# Changing a nanobody against an archaeal thioredoxin

The target is thioredoxin from Archaea: MEITDRTFEQEVLQSDVPVFVDFWASWCLPCKVIEEILGELEEEFDGQVKICKMNVDRNRFTAQQYDIFGLPTYIIFRNGSPIFRDMAAKSKKEFREIIEKYCL

The starting binder is a nanobody, numbered sequentially along its chain: QVQLQESGGGLVQAGGSLRLSCATSTHLSSNYVMAWFRQAPGKEREFVAVLAWSNGVADYANSVKNRFTISRDNAKNTVYLQMNSLKPEDTAVYYCAAQDATGQVMLRGEYYNWGQGTQVTVSS

Predicted starting complex, target first:
């Protein structure tokens, strides 16, 4: 799900399930590599986690608020609070382990 | 690591055009991100344009969108900045920058390799 500065509070901070936010840019090739992986994992977890994407070039307020200094960056939110943060492309196994640890 | 040399700067009247070139010292791998930044006197260095080397996907600062075009020539190991409809506000030293973005890309300037810069002056 693509989110924006205007939808971030509703879709992320007010979510009833944990939210995995993927910060990306169109010119970030590692960001594109992981996009398919995250889509597969969201289906695998069947509503237990919400996968959101935020373009940092189009949503500079939120990107600055969370101090995004590298791409891709991932932040997991639970009950309106960031509980996990990391960056760089990862394998599907690594992402599955992260989601299992922090979202389930 | 990679050495960068800008050229093509100069003096031009407002409304005119210039094409900047950035030659690289080596053939760039597909994982590189190339960018142009600029610094006007008394101001901080600011982003202008960025390009993914492998496929040419680009983005631009709002202030230059639709006026500037970043491109590359893989065979010549060169990145270009075509600057059209120039304004006095575009007066700055223009810097080419490069980063090996394998696995991640870093947004802070310390992670880029920088050229020496080329002066662009736009007269009113």
């Amino acid at each position: 799900m693509e989110i924006t500065d205007r939808t971030f509070e509703q879709e992320v901070l007010q979510s009833d399930v944990p939210v995995f936010v993927d910060f990306w840019a169109s010119w970030c090739l590692p960001c594109k590599v992981i996009e398919e992986i995250l889509g597969e994992l969201e289906e695998e977890f069947d509503g237990q986690v919400k996968i959101c994407k935020m373009n940092v070039d189009r949503n500079r307020f939120t990107a600055q608020q969370y101090d995004i200094f590298g791409l891709p960056t991932y932040i997991i939110f639970r009950n309106g609070s960031p509980i996990f943060r990391d960056m760089a492309a990862k394998s599907k196994k690594e992402f599955r382990e992260i989601i299992e640890k922090y979202c389930l | 690591q990679v050495q960068l040399q800008e050229s093509g700067g100069g003096l031009v009247q407002a409304g005119g055009s210039l094409r900047l070139s950035c030659a690289t010292s080596t053939h760039l791998s597909s994982n590189y991100v190339m960018a142009w930044f600029r610094q006007a006197p008394g101001k901080e260095r600011e982003f202008v344009a960025v390009l993914a080397w492998s496929n040419g996907v680009a983005d631009y600062a709002n202030s230059v969108k639709n006026r500037f075009t970043i491109s590359r020539d893989n065979a010549k190991n060169t990145v270009y900045l075509q600057m059209n409809s120039l304004k006095p506000e575009d007066t700055a030293v223009y810097y080419c920058a490069a980063q090996d973005a394998t696995g991640q890309v870093m947004l802070r300037g310390e992670y880029y390799n920088w050229g020496q810069g080329t002066q662009v002056t736009v007269s009113s």

Every structure here is a computed model, and every binding outcome is a prediction drawn from those models rather than a measurement.

## 1. D59→H and G103→Y

In the binder's CDR2, D59 forms a salt bridge with target R58 but lies near the like-charged target D57. In CDR3, G103 makes a backbone hydrogen bond with target A89. Changing both is predicted to be very harmful. No reliable docking emerges, so neither change can be singled out.

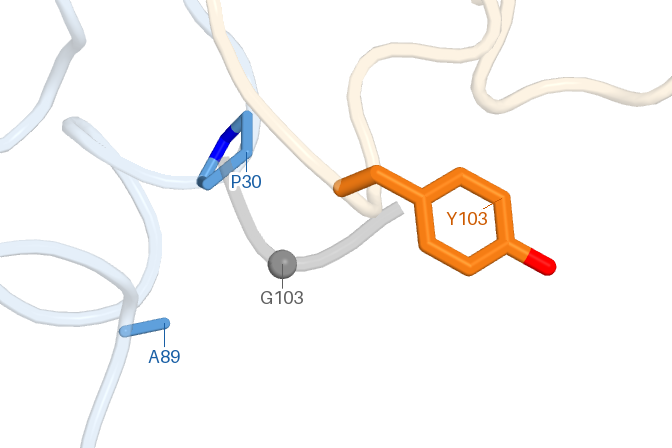
G103→Y near target P30 and A89, overlaid on the earlier pose, with the old side chain gray, the new one orange and target residues blue. Here and below, any dashes link polar atoms that lie close in one sampled model; the description keeps to bonds found in a majority of the models.

## 2. N55→Y and G103→S

Binder N55, in CDR2, only grazes target L29, while G103 bonds to the backbone of target A89. This candidate is a far poorer predicted binder. Its placement is uncertain. Even serine reduces glycine's backbone freedom, but the bulky tyrosine could equally be responsible.

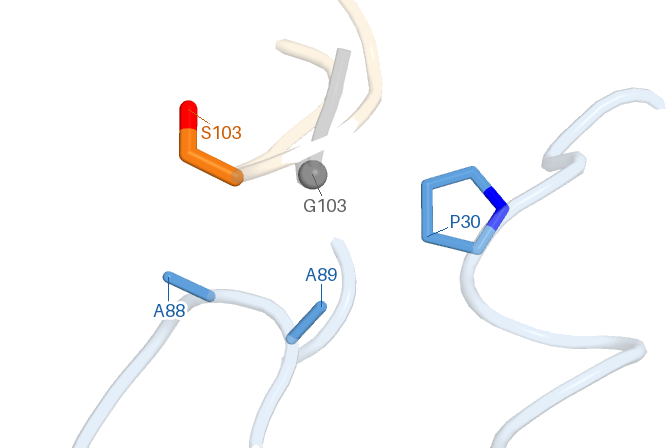
G103→S beside target P30, A88 and A89.

## 3. V33→R and S54→T

The binder's V33, in CDR1, rests against target W27, and S54, in CDR2, brushes target L29. By the score, the candidate is greatly inferior. It has no dependable pose. A long, charged arginine plausibly fits badly where a small nonpolar residue meets the tryptophan ring.

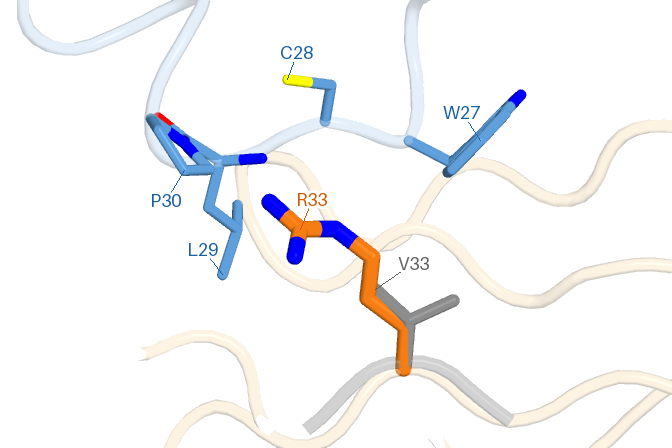
V33→R, overlaid on the earlier pose, near target W27, C28, L29 and P30.

## 4. N55→M and A101→N

Both binder positions are peripheral: N55 skims target L29, and A101, in CDR3, skims target P30. The changes are predicted to be strongly harmful. The complex cannot be modeled reliably, and such faint original contacts do not explain why.

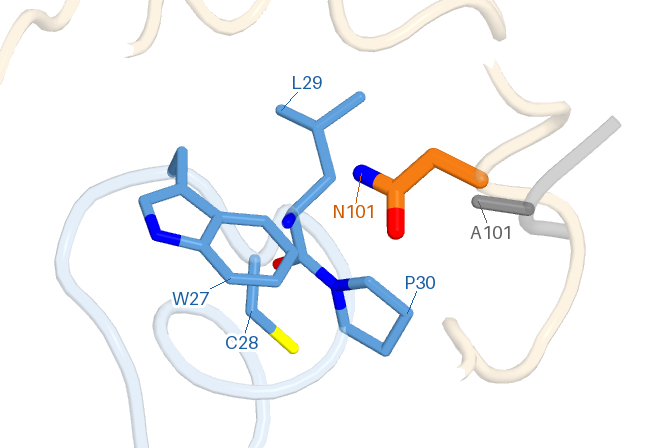
A101→N near target W27, C28, L29 and P30.

## 5. G103→R and Q104→F

These CDR3 neighbors meet one target loop, G103 bonding to A89 and Q104 leaning on A88. A much poorer predicted binder results. With no trustworthy pose, one can only suspect that two larger side chains crowd this stretch.

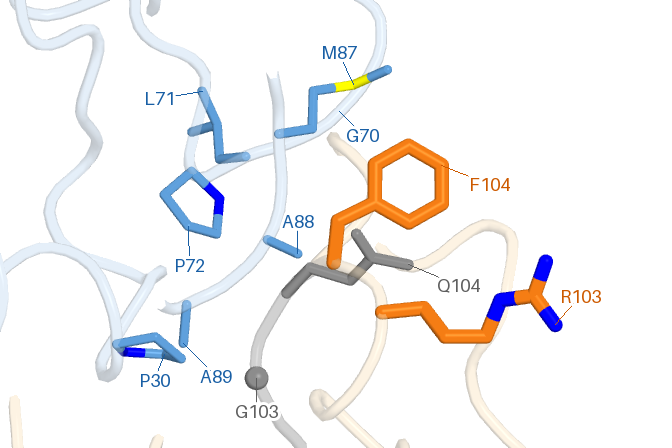
G103→R and Q104→F among target P30, L71, M87, A88 and A89.

## 6. A52→P and S54→P

In CDR2, A52 sits against target W27 and L29, and S54 lightly meets L29. The double proline candidate is far inferior by the score. It finds no clear binding position. Proline restricts the backbone and lacks an amide hydrogen, so two together may distort the loop.

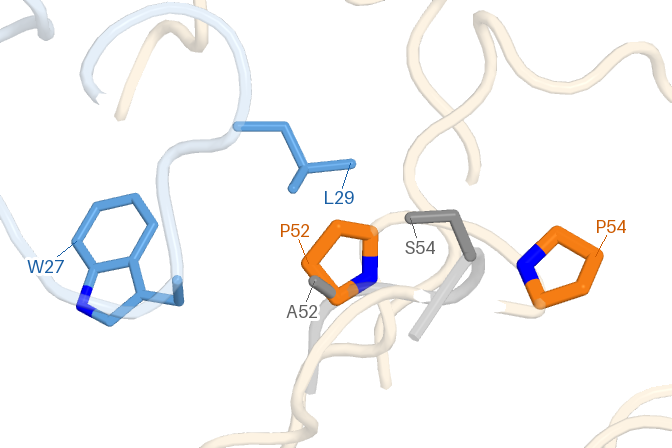
A52→P and S54→P beside target W27 and L29.

## 7. D59→H and Y111→G

Binder D59 lies between an attractive target charge, R58, and a repulsive one, D57. Y111, in CDR3, has no lasting target contact. This pair is predicted to be helpful and is carried forward in the new parent sequence.

H59 gives up the salt bridge but lies against target W27 and D57 and hydrogen-bonds to D57. Elsewhere, binder L107 gains target I68, M106 loses target G70, and framework K65 is no longer near the like-charged target R58. Replacing repulsion with a hydrogen bond and a ring contact is a likely benefit. G111 makes no steady contact, but it could help indirectly by reshaping CDR3.

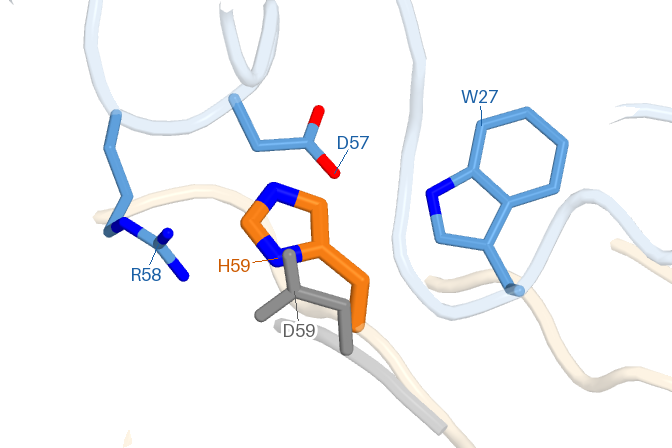
D59→H with target W27, D57 and R58.

## 8. L107→S and R108→M

In CDR3, L107 nestles among target W27, I68, F69 and L71 and makes a backbone hydrogen bond with F69. R108 touches F69 and forms a salt bridge with target D67. The candidate is a much poorer predicted binder than the parent sequence.

It docks differently, with S107 just reaching target W27 and M108 lying against that ring. Small, polar serine probably cannot replace leucine as a hydrophobic anchor, though the other change may contribute.

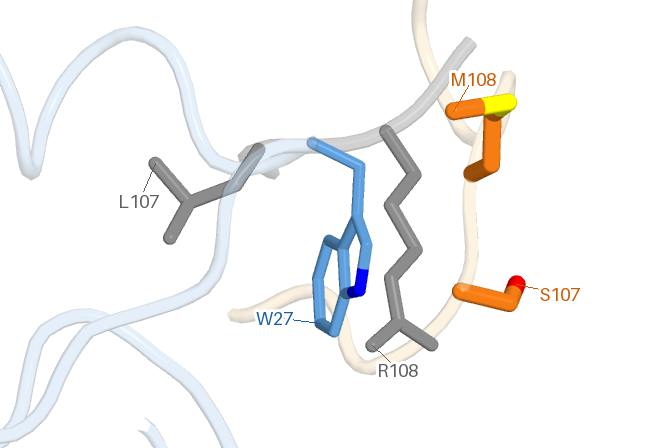
L107→S and R108→M near target W27, with the old binder overlaid on the new pose.

## 9. S54→G and G103→Y

Binder S54 has only a glancing contact with target L29, and G103 holds the backbone bond to target A89. The score rates this combination far inferior. No credible pose forms. Tyrosine at 103 is a suspect, having also appeared in candidate 1, but it is not tested alone.

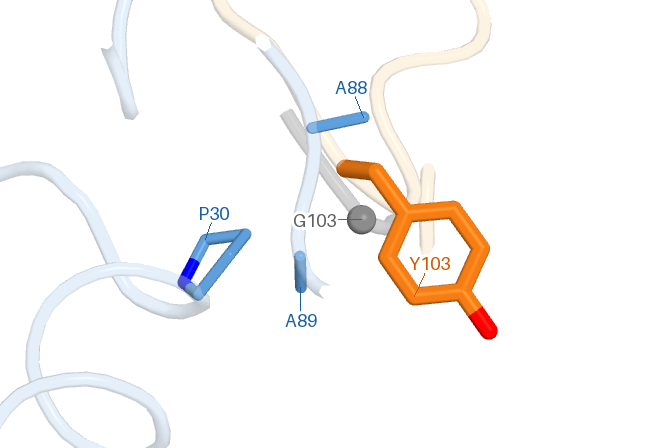
G103→Y beside target P30, A88 and A89.

## 10. V33→Y and N55→I

Binder V33 contacts target W27, while N55 sits at the fringe of target L29. These changes are predicted to be very harmful. The docking is unresolved. As with arginine, position 33 may lack room for a large side chain, although changes at 55 have also accompanied losses.

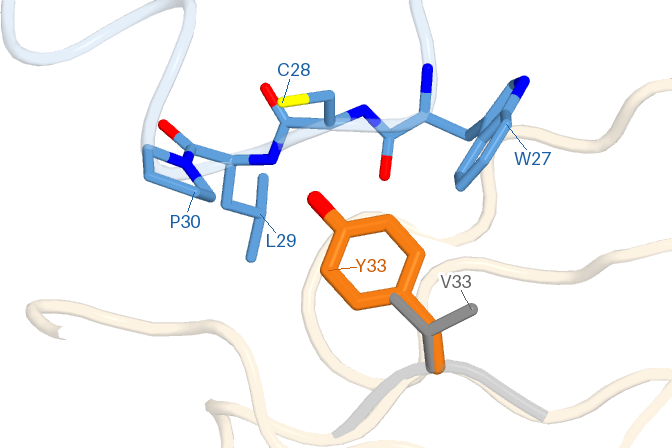
V33→Y, overlaid on the earlier pose, near target W27, C28, L29 and P30.

## 11. G103→Y and R108→H

Binder G103 bonds to target A89, and R108 engages target D67 and F69. Together the changes are predicted to be harmless, with no clear gain, and the parent sequence stays.

Y103 keeps the backbone bond, while H108 has no persistent target contact. Glycine is therefore not strictly required at 103, and its replacement seems to depend on context. The salt bridge to D67 also appears dispensable.

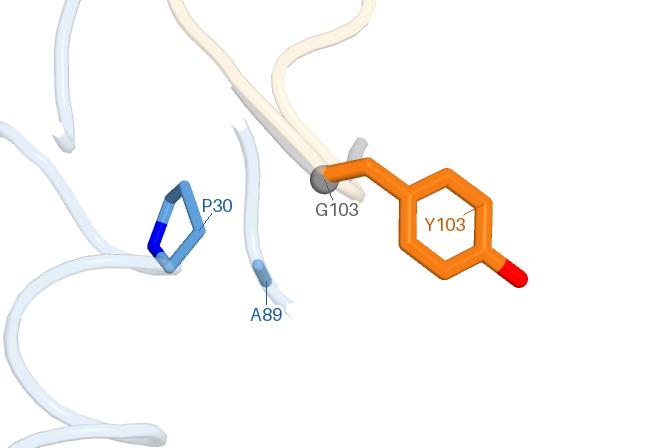
G103→Y beside target P30 and A89.

## 12. S30→F and L107→I

The binder's S30, in CDR1, grazes target L29, and L107 contacts target W27, I68, F69 and L71. By the score, this candidate is about level with the parent sequence, and it is not kept.

F30 adds no real contact. I107 loses target W27 but retains the other neighbors and the backbone bond, suggesting that a similarly sized hydrophobic residue can serve here.

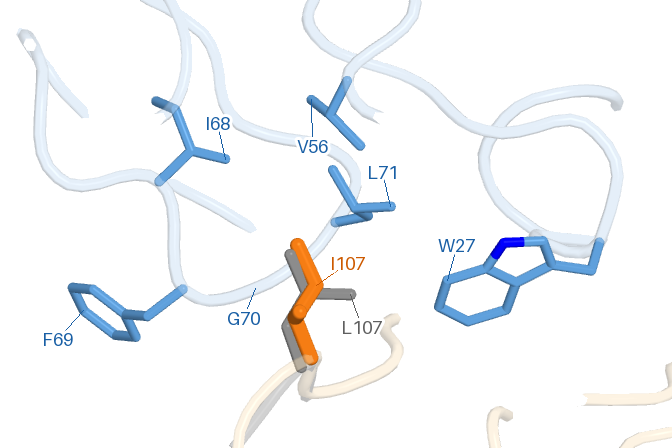
L107→I among target W27, I68, F69 and L71.

## 13. L107→V and R108→T

Binder L107 fills the hydrophobic patch around target F69, beside R108 and its salt bridge to target D67. The result is a far poorer predicted binder. Its pose is undetermined. Valine may be too short for the patch, or two adjacent beta-branched residues may strain the loop.

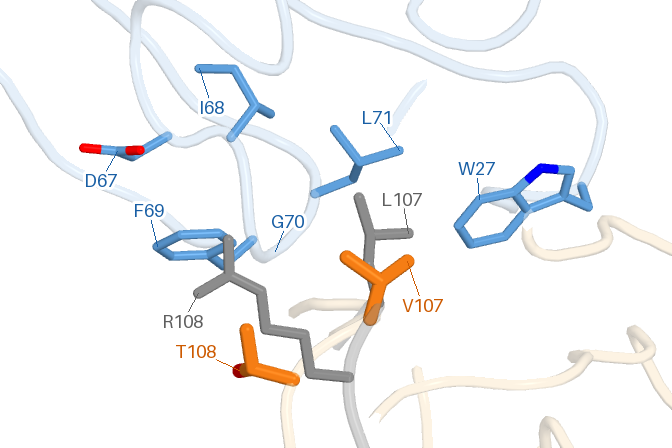
L107→V and R108→T near target W27, D67, I68, F69 and L71.

## 14. G103→V and R108→I

These changes affect the binder's backbone link to target A89 and its contacts with target D67 and F69. They are predicted to be severely harmful. No convincing complex forms. Candidate 11 tolerates changes at both positions, so the trouble may be beta branching, which limits backbone shape.

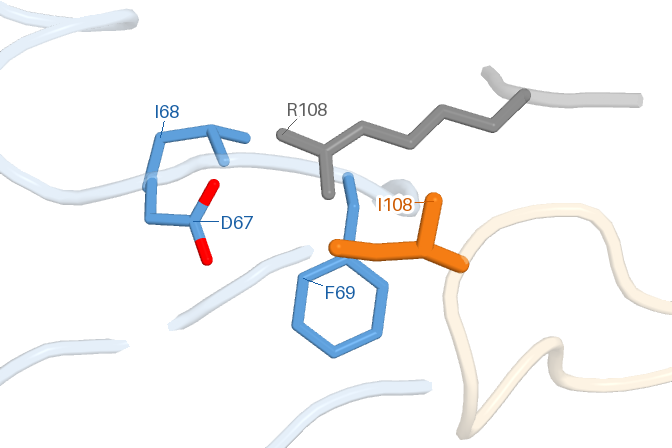
R108→I, overlaid on the earlier pose, near target D67, I68 and F69.

## 15. A52→F and M106→K

Binder A52 abuts target W27, and M106, in CDR3, lies against target F69 and M87. This candidate is markedly inferior by the score. It cannot be placed reliably. Phenylalanine may crowd the tryptophan, and lysine brings charge to a nonpolar surface, so either could be the cause.

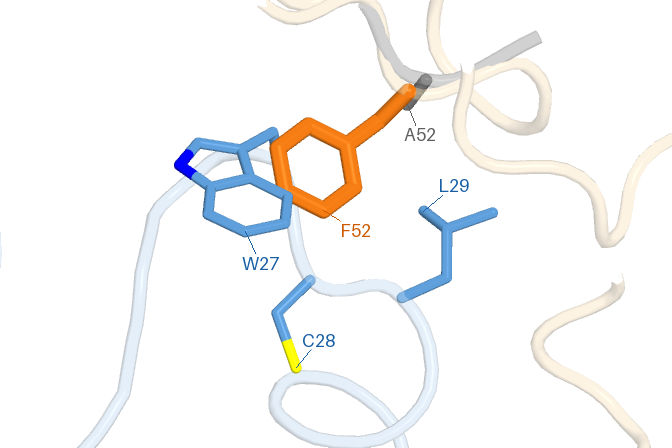
A52→F, overlaid on the earlier pose, near target W27, C28 and L29.

## 16. S54→G and R108→H

Binder S54 brushes target L29, and R108 touches target F69 and pairs with D67. The candidate is a better predicted binder and becomes the parent sequence, with both changes retained.

G54 still brushes target L29, H108 just reaches target I68, and binder M106 regains target G70. These modest shifts do not clearly explain a gain that comes despite the lost salt bridge. The loops may settle more comfortably, but neither change can take sole credit.

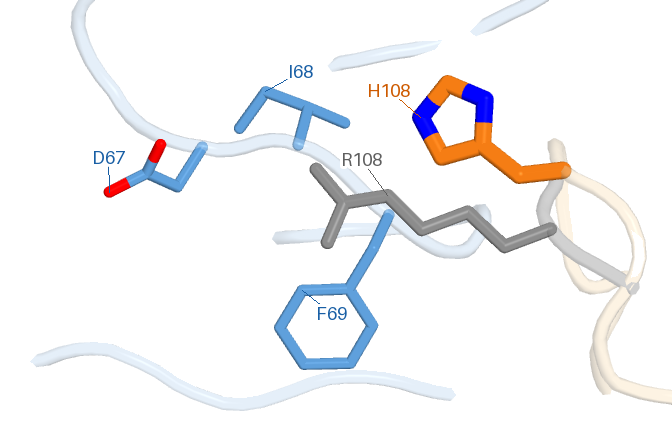
R108→H beside target D67, I68 and F69.

## 17. V50→A and L107→I

V50, in CDR2, and L107 both press against target W27, with L107 also meeting target I68, F69 and L71. Changing the pair is predicted to be very harmful.

A50 has no steady target contact, and I107 keeps its backbone bond and every neighbor except W27. Since isoleucine is tolerated in candidate 12, the likely cause is shortening V50, or withdrawing both contacts from the tryptophan at once.

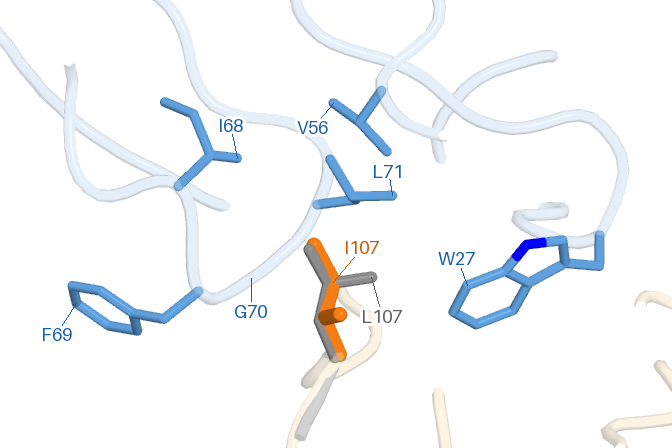
L107→I among target W27, I68, F69 and L71.

## 18. V105→I and L107→M

In CDR3, V105 touches target W27, C28 and L71 and bonds to the backbone of L71. L107 covers the adjoining patch and bonds to target F69. The candidate is a far poorer predicted binder. No dependable pose remains. Both changes preserve hydrophobicity, which suggests that shape matters too.

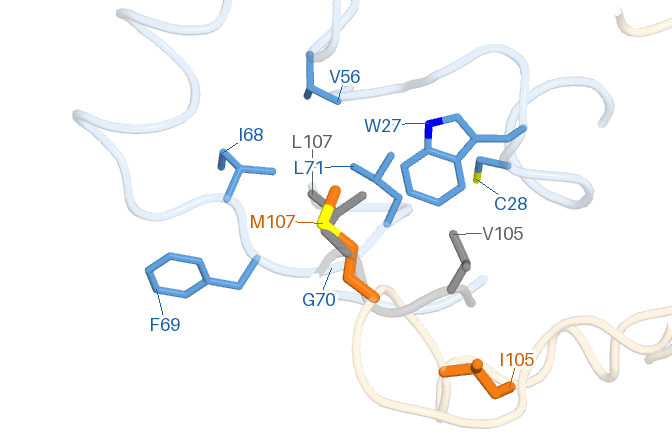
V105→I and L107→M among target W27, C28, I68, F69 and L71.

## What this target wants from a binder

The best design is candidate 16, carrying S54→G, D59→H, R108→H and Y111→G: QVQLQESGGGLVQAGGSLRLSCATSTHLSSNYVMAWFRQAPGKEREFVAVLAWGNGVAHYANSVKNRFTISRDNAKNTVYLQMNSLKPEDTAVYYCAAQDATGQVMLHGEGYNWGQGTQVTVSS

It is a far better predicted binder than the starting nanobody, though its modeled interface is only moderately certain.

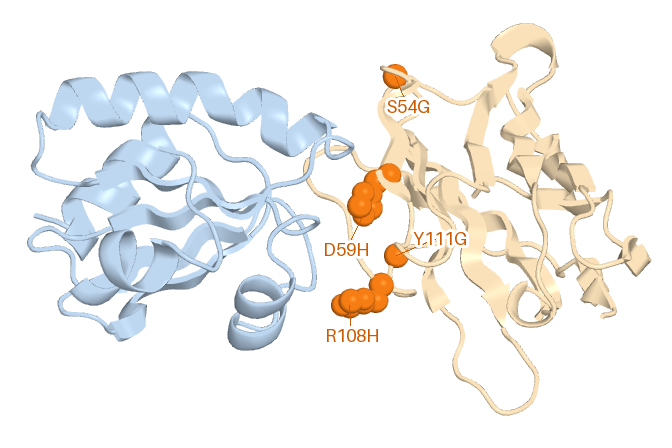
The final complex, with the target pale blue, the binder pale orange and side chains that differ from the start as orange spheres.

The predictions favor surrounding target W27 with small or medium nonpolar side chains, supplied by binder V33, V50, A52, V57, V105 and L107. At binder position 59, they favor histidine, which touches that ring and hydrogen-bonds to target D57, over an aspartate that faces a like charge.

CDR3 carries the backbone hydrogen bonds, from binder G103, V105 and L107 to target A89, L71 and F69 respectively. The favored side chains are valine at 105, methionine at 106 against target F69 and M87, and leucine at 107, where isoleucine is sometimes tolerated. The salt bridges to target R58 and D67 appear expendable.

Because every change comes paired with another, the cautions are inferences. The predictions argue against bulk at binder positions 33 and 52, prolines in CDR2, charge at 106, shorter side chains at 50 and 107, and most replacements of G103.